Researcher: The target is the putative regulatory protein GXN74_03930 from Eubacteriales, possibly one domain of it: MKNQFVNIGFGSFVATDKIVSIVKPEAAPIKRMVQHAKETQMLVDATAGRRTRAVLVMNDGHVVISGIQVETIINRFEDKNKE

The starting binder is a nanobody, numbered sequentially: EVQLVESGGGVVQPGGSLRLSCAASGFTISDAIMYWYRQAAGIERELIASIFRNGSTAYVDSVKGRFTISRDNSENTMYLQMNSLRAEDTGLYYCTATRFYWRRYGSDFDEYWGQGTLVTVSS

Structure prediction before any mutation:
């Protein structure tokens, strides 16, 4: 069985094949995306109360926010997707 | 060059229907996350409907059950079917697309906007 999940901190995991993008939270379009996800009950808060450092955009429209840095998640993601 | 061109706006009575189109060129629409926004006079633009890369959709409560977002990949066109229109639906309707690109140190993205099509609901 291959591991289909990436650790996004504080006990949260996300299916790697469902991730469209992993972006920093500061740009206005990303902030709008997070707000829309809140309004449509599609936001998954995986920060454990910490400052948001990464936003994961999912293929079905869910938005996951994480308290660990984009680079950390990318390193974990790329280790699983090395070819 | 990426372009998004809206059409289908007009004047309609309350309870009526309109279908908006957003014709895309310069990218394949199924590769992007696409949205409809609207802007009433004196109000900030609001996102009202989304269609995601896997085809799933989301709506804000004020349009849920009345509006349907869809796309036709063969025409590279997104649609918004608007039924049971109300006066508060009056506004300028924009389509947008967000395309994501994988980078070595995270993802990058571009955001594209159409110029809008006007919808007026009045008797």
């Amino acid at each position: 069985m291959k591991n289909q999940f990436v650790n996004i901190g504080f006990g949260s995991f996300v299916a790697t094949d469902k991730i469209v993008s992993i972006v920093k939270p500061e740009a206005a379009p990303i902030k709008r995306m997070v707000q829309h996800a809140k309004e449509t009950q599609m936001l998954v808060d995986a920060t454990a109360g910490r400052r948001t450092r990464a936003v994961l955009v999912m293929n079905d429209g869910h938005v996951v926010i994480s308290g660990i840095q984009v680079e950390t998640i990318i390193n974990r993601f790329e280790d699983k997707n090395k070819e | 060059e990426v372009q998004l061109v809206e059409s289908g706006g007009g004047v309609v009575q309350p309870g009526g229907s309109l279908r908006l189109s957003c014709a895309a060129s310069g990218f394949t629409i199924s590769d992007a996350i696409m949205y409809w926004y609207r802007q009433a006079a004196g109000i900030e633009r609001e996102l009202i409907a989304s269609i995601f890369r896997n085809g799933s959709t989301a709506y804000v409560d004020s349009v849920k059950g009345r509006f349907t977002i869809s796309r036709d990949n063969s025409e590279n066109t997104m649609y918004l079917q608007m039924n049971s229109l109300r006066a508060e639906d009056t506004g300028l309707y924009y389509c947008t697309a967000t395309r994501f690109y994988w980078r070595r140190y995270g993802s990058d993205f571009d955001e594209y906007w159409g110029q809008g099509t006007l919808v007026t609901v009045s008797s």

Modeller: All structures and binding effects here are computed, not measured.

Researcher: How do the binder substitutions F52→L, N54→D, R104→N and S107→N together affect affinity? F52 lies against target M42, D60 and G61, N54 and S107 form backbone hydrogen bonds with target N59 and I22 respectively, and R104 grazes target I74 and E78.

Modeller: Predicted affinity falls sharply. No reliable bound structure emerges, so the contacts cannot identify a culprit.

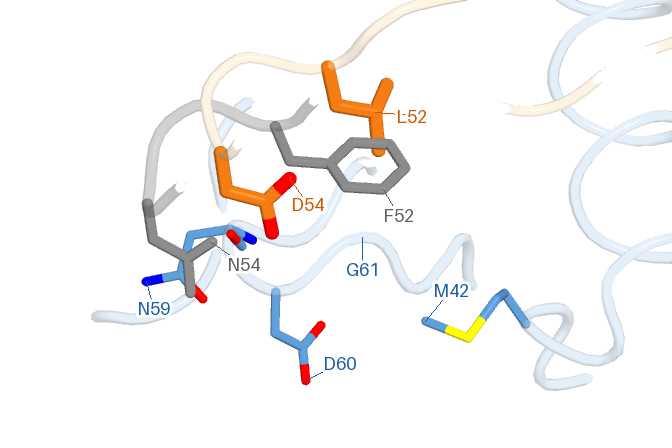
Binder F52→L and N54→D near target M42, N59, D60 and G61, with old side chains gray, new ones orange and target residues blue. Only one of the repeated predictions is pictured each time, with dashes for its possible hydrogen bonds; some don't hold up in repeat predictions, and the text doesn't count them.

Researcher: Is combining S50→Y, F52→S, F100→H and R104→N deleterious? Binder S50 hydrogen-bonds to target H36, while F100 in CDR3 sits against target V20, S21, V23, M33 and V57.

Modeller: Yes, it is predicted to be severely so. The binder's placement becomes uncertain. Polar histidine may suit that largely hydrophobic patch poorly, but any of the four substitutions could contribute.

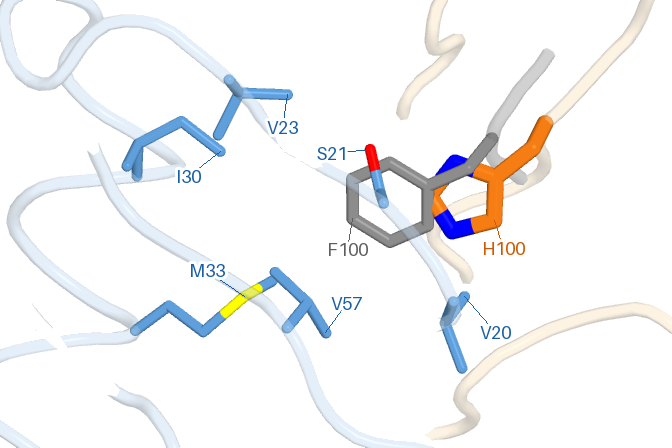
Binder F100→H, overlaid on the earlier pose, among target V20, V23, M33 and V57.

Researcher: Is R53→I in CDR2 harmful or helpful? The arginine rests on target V20.

Modeller: Helpful, the predictions say, and this becomes the working design. I53 keeps that contact and adds packing and a backbone hydrogen bond with target N59. Binder Y37 also replaces S50 in bonding to target H36. A compact hydrophobic side chain probably suits the valine and lets the loop settle.

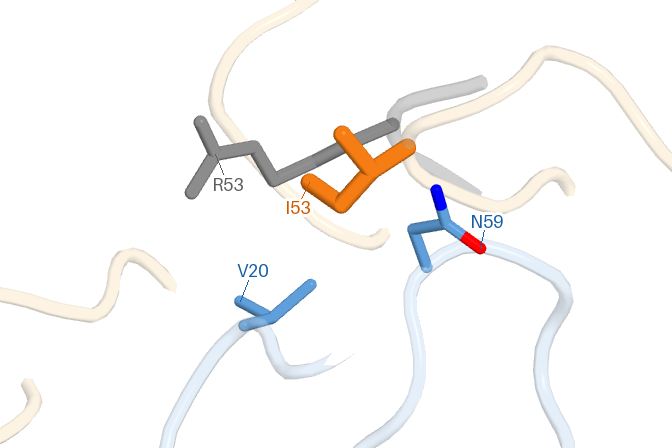
Binder R53→I beside target V20 and N59.

Researcher: Is N54→D an improvement or a regression? The asparagine contacts target N59 and D60.

Modeller: Neither; it is predicted to perform on par and is not kept. Aspartate preserves both contacts and the backbone bond to target N59, so its similar shape may matter more than its charge.

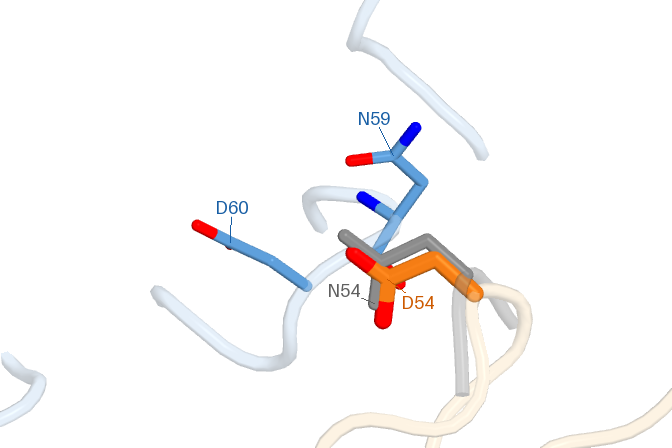
Binder N54→D beside target N59 and D60.

Researcher: Is complex formation favoured or disfavoured by N54→I, S56→H, F109→W and E111→W? Near binder N54, S56 bonds to the backbone of target D60. In CDR3, F109 covers target A27, P29 and I30, and E111 forms a salt bridge with target R32.

Modeller: Strongly disfavoured in the prediction, with no dependable bound arrangement. Added bulk and the missing negative charge are plausible causes, though neither is isolated.

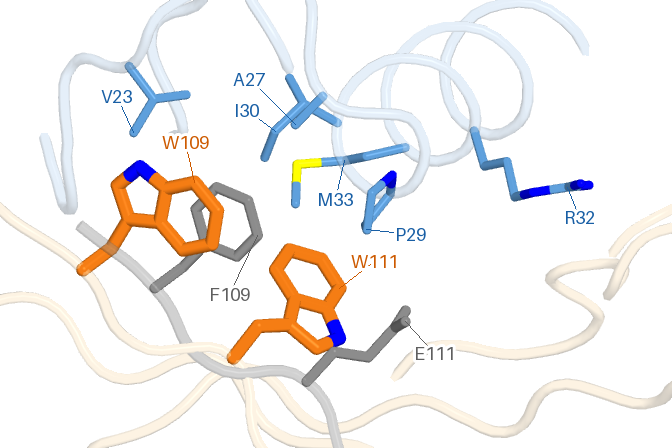
Binder F109→W and E111→W near target A27, P29, I30 and R32.

Researcher: What would you anticipate from Y105→R? This CDR3 tyrosine has no consistent target contact.

Modeller: Essentially no change in predicted binding, so tyrosine stays. Arginine only brushes target I74, probably too lightly to matter.

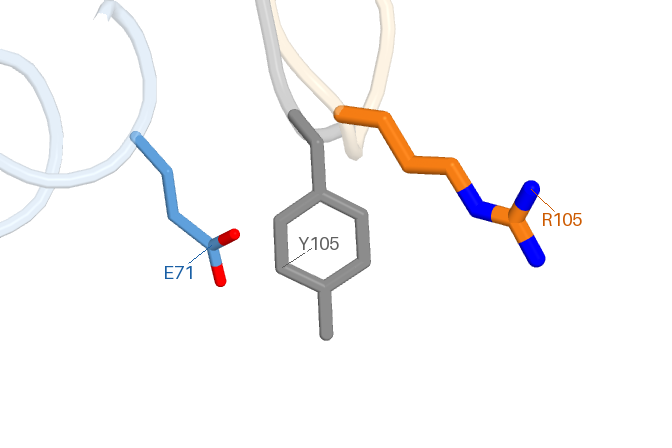
Binder Y105→R near target E71.

Researcher: How do F100→W and E111→D affect affinity? F100 occupies the patch around target M33 and V57, and E111 meets target P29 and R32.

Modeller: Predicted affinity drops steeply. W100 adds contacts with target V23 and I30, while D111 keeps the salt bridge but loses target P29. Binder I53 also loses its hold on target N59. The larger ring or the shorter acid may shift the binder, so more contacts need not mean a better fit.

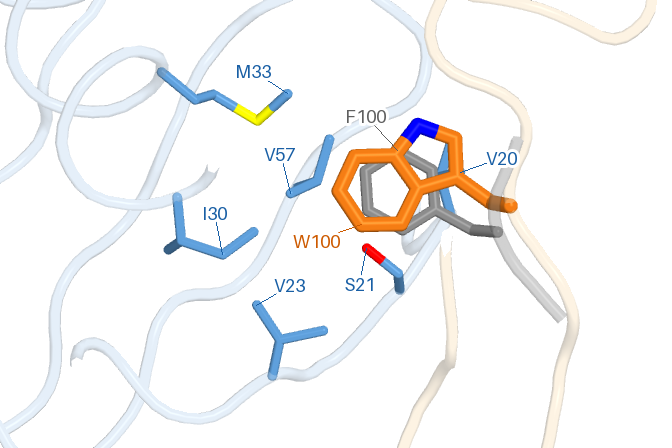
Binder F100→W among target V20, V23, I30, M33 and V57.

Researcher: Is T98→I with Y105→W deleterious? In CDR3, T98 lies against target M33, while Y105 has no regular partner.

Modeller: No, it is predicted to be advantageous, and both enter the working design. I98 skims target P29 and M33, and W105 rests on target E71. Binder Y37 switches to target R32, and binder S50 again bonds to target H36. The benefit may be partly indirect, and neither substitution can take sole credit.

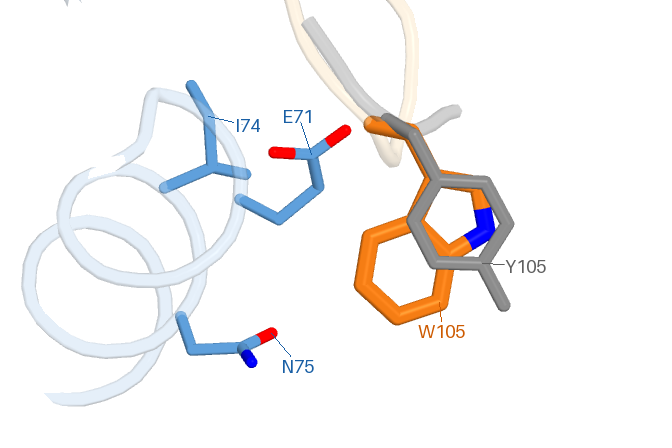
Binder Y105→W near target E71, I74 and N75.

Researcher: Are I33→V, F100→M, G106→M and E111→N together harmful or helpful? Besides the patch contact and salt bridge, these involve CDR1's I33, which grazes target M33 and V57, and CDR3's G106, which grazes target I22, V70 and I74.

Modeller: Very harmful, by prediction. The candidate finds no convincing placement. Losing both the aromatic ring and the charge could explain that, as could crowding where glycine was.

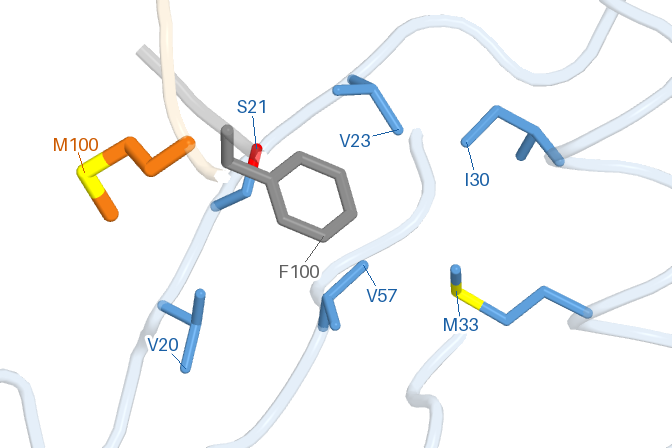
Binder F100→M, overlaid on the earlier pose, among target V20, V23, M33 and V57.

Researcher: Is N54→H with F109→V an improvement or a regression? N54 meets target N59 and D60, and F109 spans target A27, P29 and I30.

Modeller: A large predicted regression. V109 reaches only target I30, H54 loses target D60, and binder positions 53 and 54 lose their backbone bonds to target N59. Valine may be too small, histidine too bulky, or both.

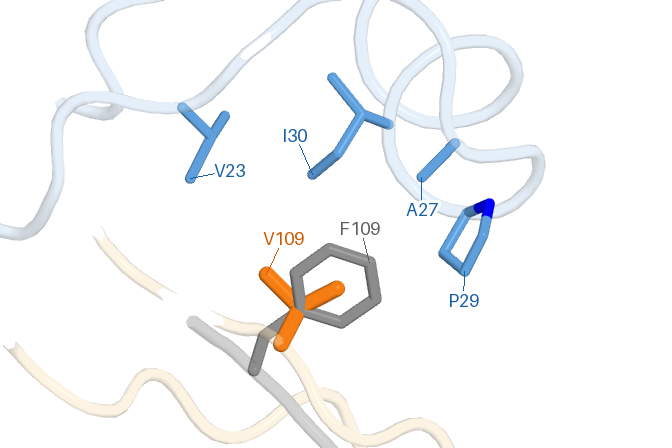
Binder F109→V near target V23, A27, P29 and I30.

Researcher: Do N54→D, S56→N, W105→R and D108→L favour or disfavour the complex? N54 and S56 bond to the target backbone at N59 and D60, W105 touches target E71, and D108 has no stable partner.

Modeller: They are predicted to favour it, and all four join the working design. Both bonds persist, and N56 adds packing against target D60, while binder R105 and L108 make no lasting contact. That packing may help, but its contribution is not isolated.

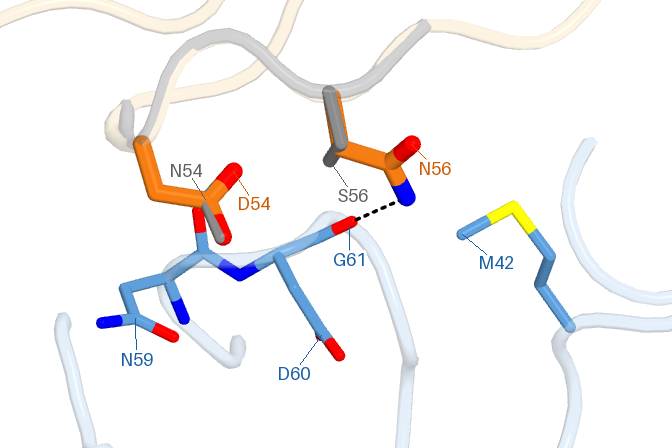
Binder N54→D and S56→N near target M42, N59, D60 and G61.

Researcher: What would you expect from R105→W, given that this arginine makes no lasting contact?

Modeller: Essentially no predicted change, so arginine stays. Tryptophan also finds no steady partner here, suggesting that its earlier contact with target E71 is dispensable.

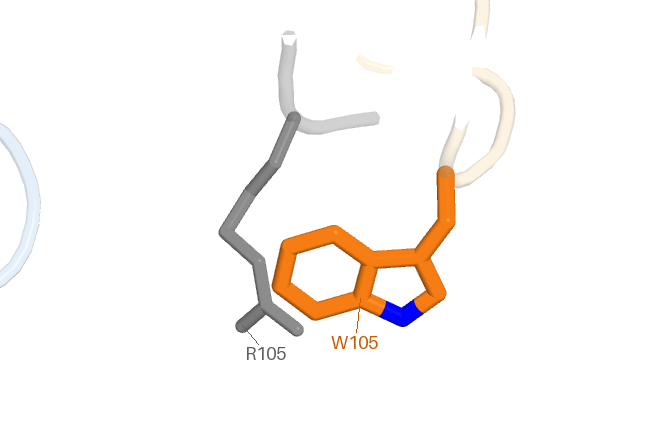
Binder R105→W, with the old binder overlaid on the new pose and no target residue close enough to draw.

Researcher: How does D54→Y affect affinity? The aspartate touches target D60 and pairs backbones with target N59.

Modeller: Predicted affinity decreases. Y54 touches only target N59, and the backbone bonds from binder positions 53 and 54 disappear. Binder F52 also loses target M42 and D60. The large ring probably unseats CDR2.

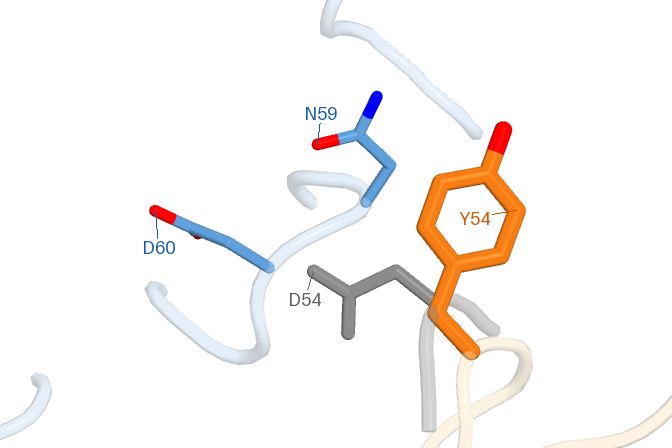
Binder D54→Y beside target N59 and D60.

Researcher: Is I53→T deleterious? The isoleucine lies against target V20 and N59, bonding to the latter's backbone.

Modeller: No, it is predicted to be neutral, and isoleucine stays. Threonine gives up the packing but still bonds to that backbone. A short, branched shape may therefore matter more here than hydrophobicity.

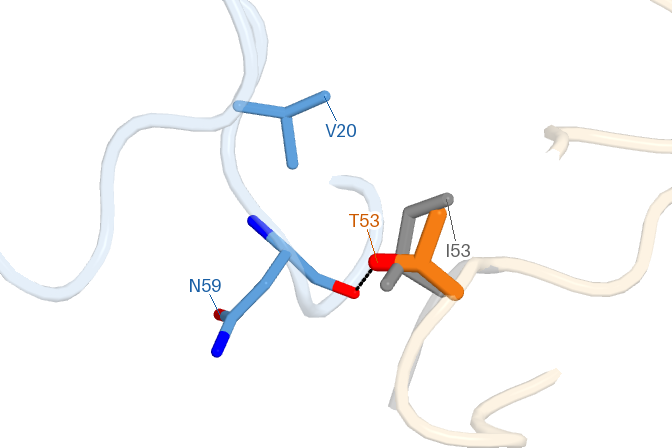
Binder I53→T beside target V20 and N59.

Researcher: Is F100→R harmful or helpful? The ring contacts target V20, S21, V23, M33 and V57.

Modeller: Severely harmful, according to the prediction. No credible complex remains, probably because burying a charge among valines and methionine is costly. This time position 100 alone is responsible.

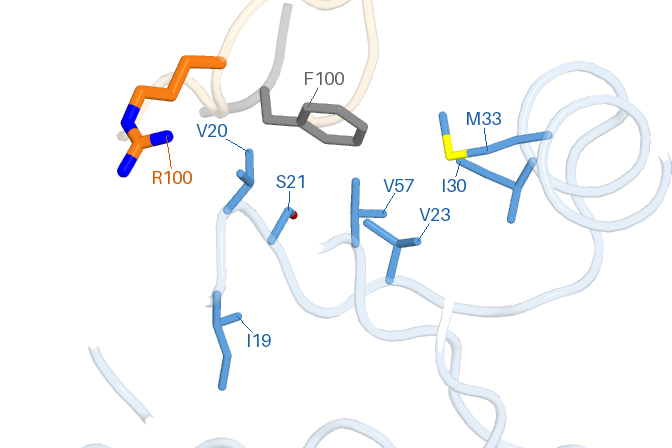
Binder F100→R, overlaid on the earlier pose, among target V20, V23, M33 and V57.

Researcher: Is N56→V with A58→M an improvement or a regression? In CDR2, N56 bonds to the backbone of target D60, and A58 touches target T40.

Modeller: A major predicted regression. V56 still touches target D60, but its side chain cannot hydrogen-bond. M58 extends to target M42 and G61, while binder F52 loses target M42. The lost bond, crowding by methionine, or both may be responsible.

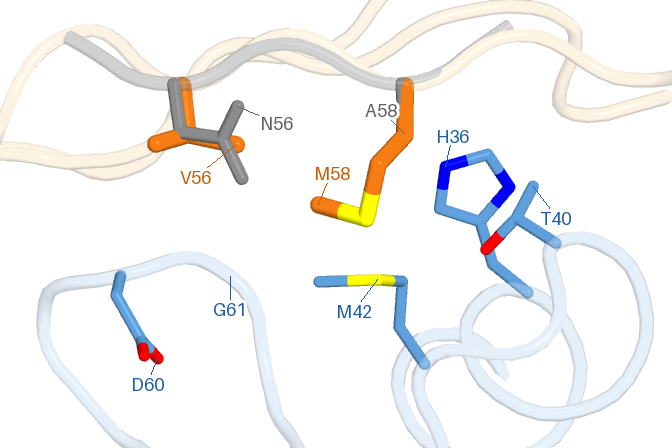
Binder A58→M and N56→V near target T40, M42, D60 and G61.

Researcher: Does N56→Y, at that same contact with target D60, favour or disfavour the complex?

Modeller: It is predicted to disfavour it. Tyrosine keeps the packing but loses the hydrogen bond. Binder F52 loses target M42 and D60, and binder I53 its bond to target N59. A small polar side chain seems to fit better.

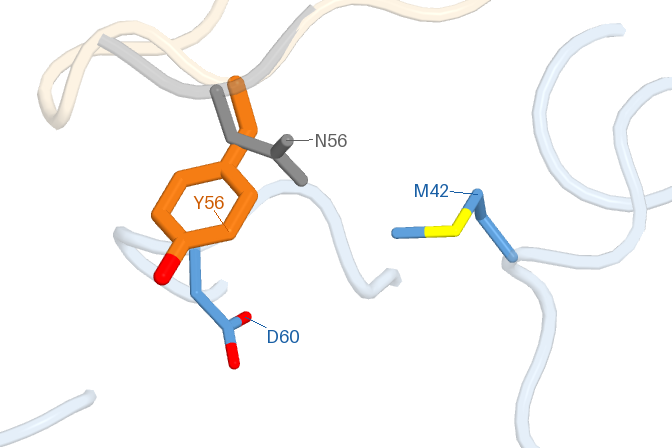
Binder N56→Y near target M42 and D60.

Researcher: Which design is best overall?

Modeller: The working design carrying R53→I, N54→D, S56→N, T98→I, Y105→R and D108→L is predicted to bind far better than the start, with a confidently modelled interface: EVQLVESGGGVVQPGGSLRLSCAASGFTISDAIMYWYRQAAGIERELIASIFIDGNTAYVDSVKGRFTISRDNSENTMYLQMNSLRAEDTGLYYCTAIRFYWRRRGSLFDEYWGQGTLVTVSS

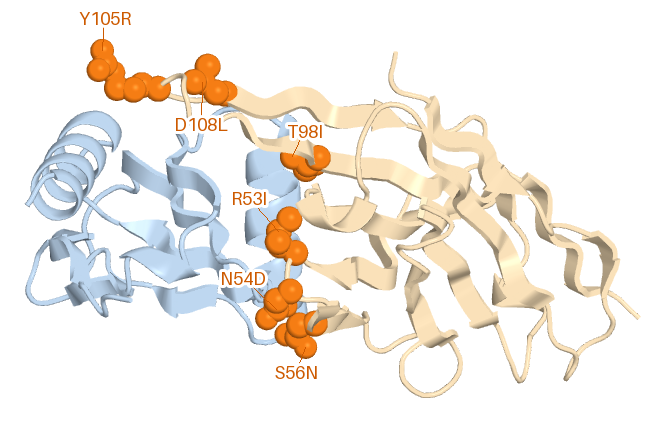
The final complex, with the target pale blue, the binder pale orange and side chains that differ from the start as orange spheres.

Researcher: What does this target want from a binder?

Modeller: In CDR3, the predictions favour phenylalanine at 100 on the hydrophobic patch of target V20, V23, M33 and V57. They also support F109 against target A27, P29 and I30, and E111 paired with target R32, though these two change only in combinations. Binder W102 covers target I22 and F77 but is never varied.

In CDR2, they favour side chains that preserve hydrogen bonds to the target backbone at N59 and D60: isoleucine or threonine at 53, asparagine or aspartate at 54, and asparagine or serine at 56, with binder F52 seated against target M42.

Binder position 105 appears tolerant. The predictions argue against arginine at 100 and bulky rings at 54 or 56, and, less certainly, against other replacements for F100, shrinking F109 or enlarging A58.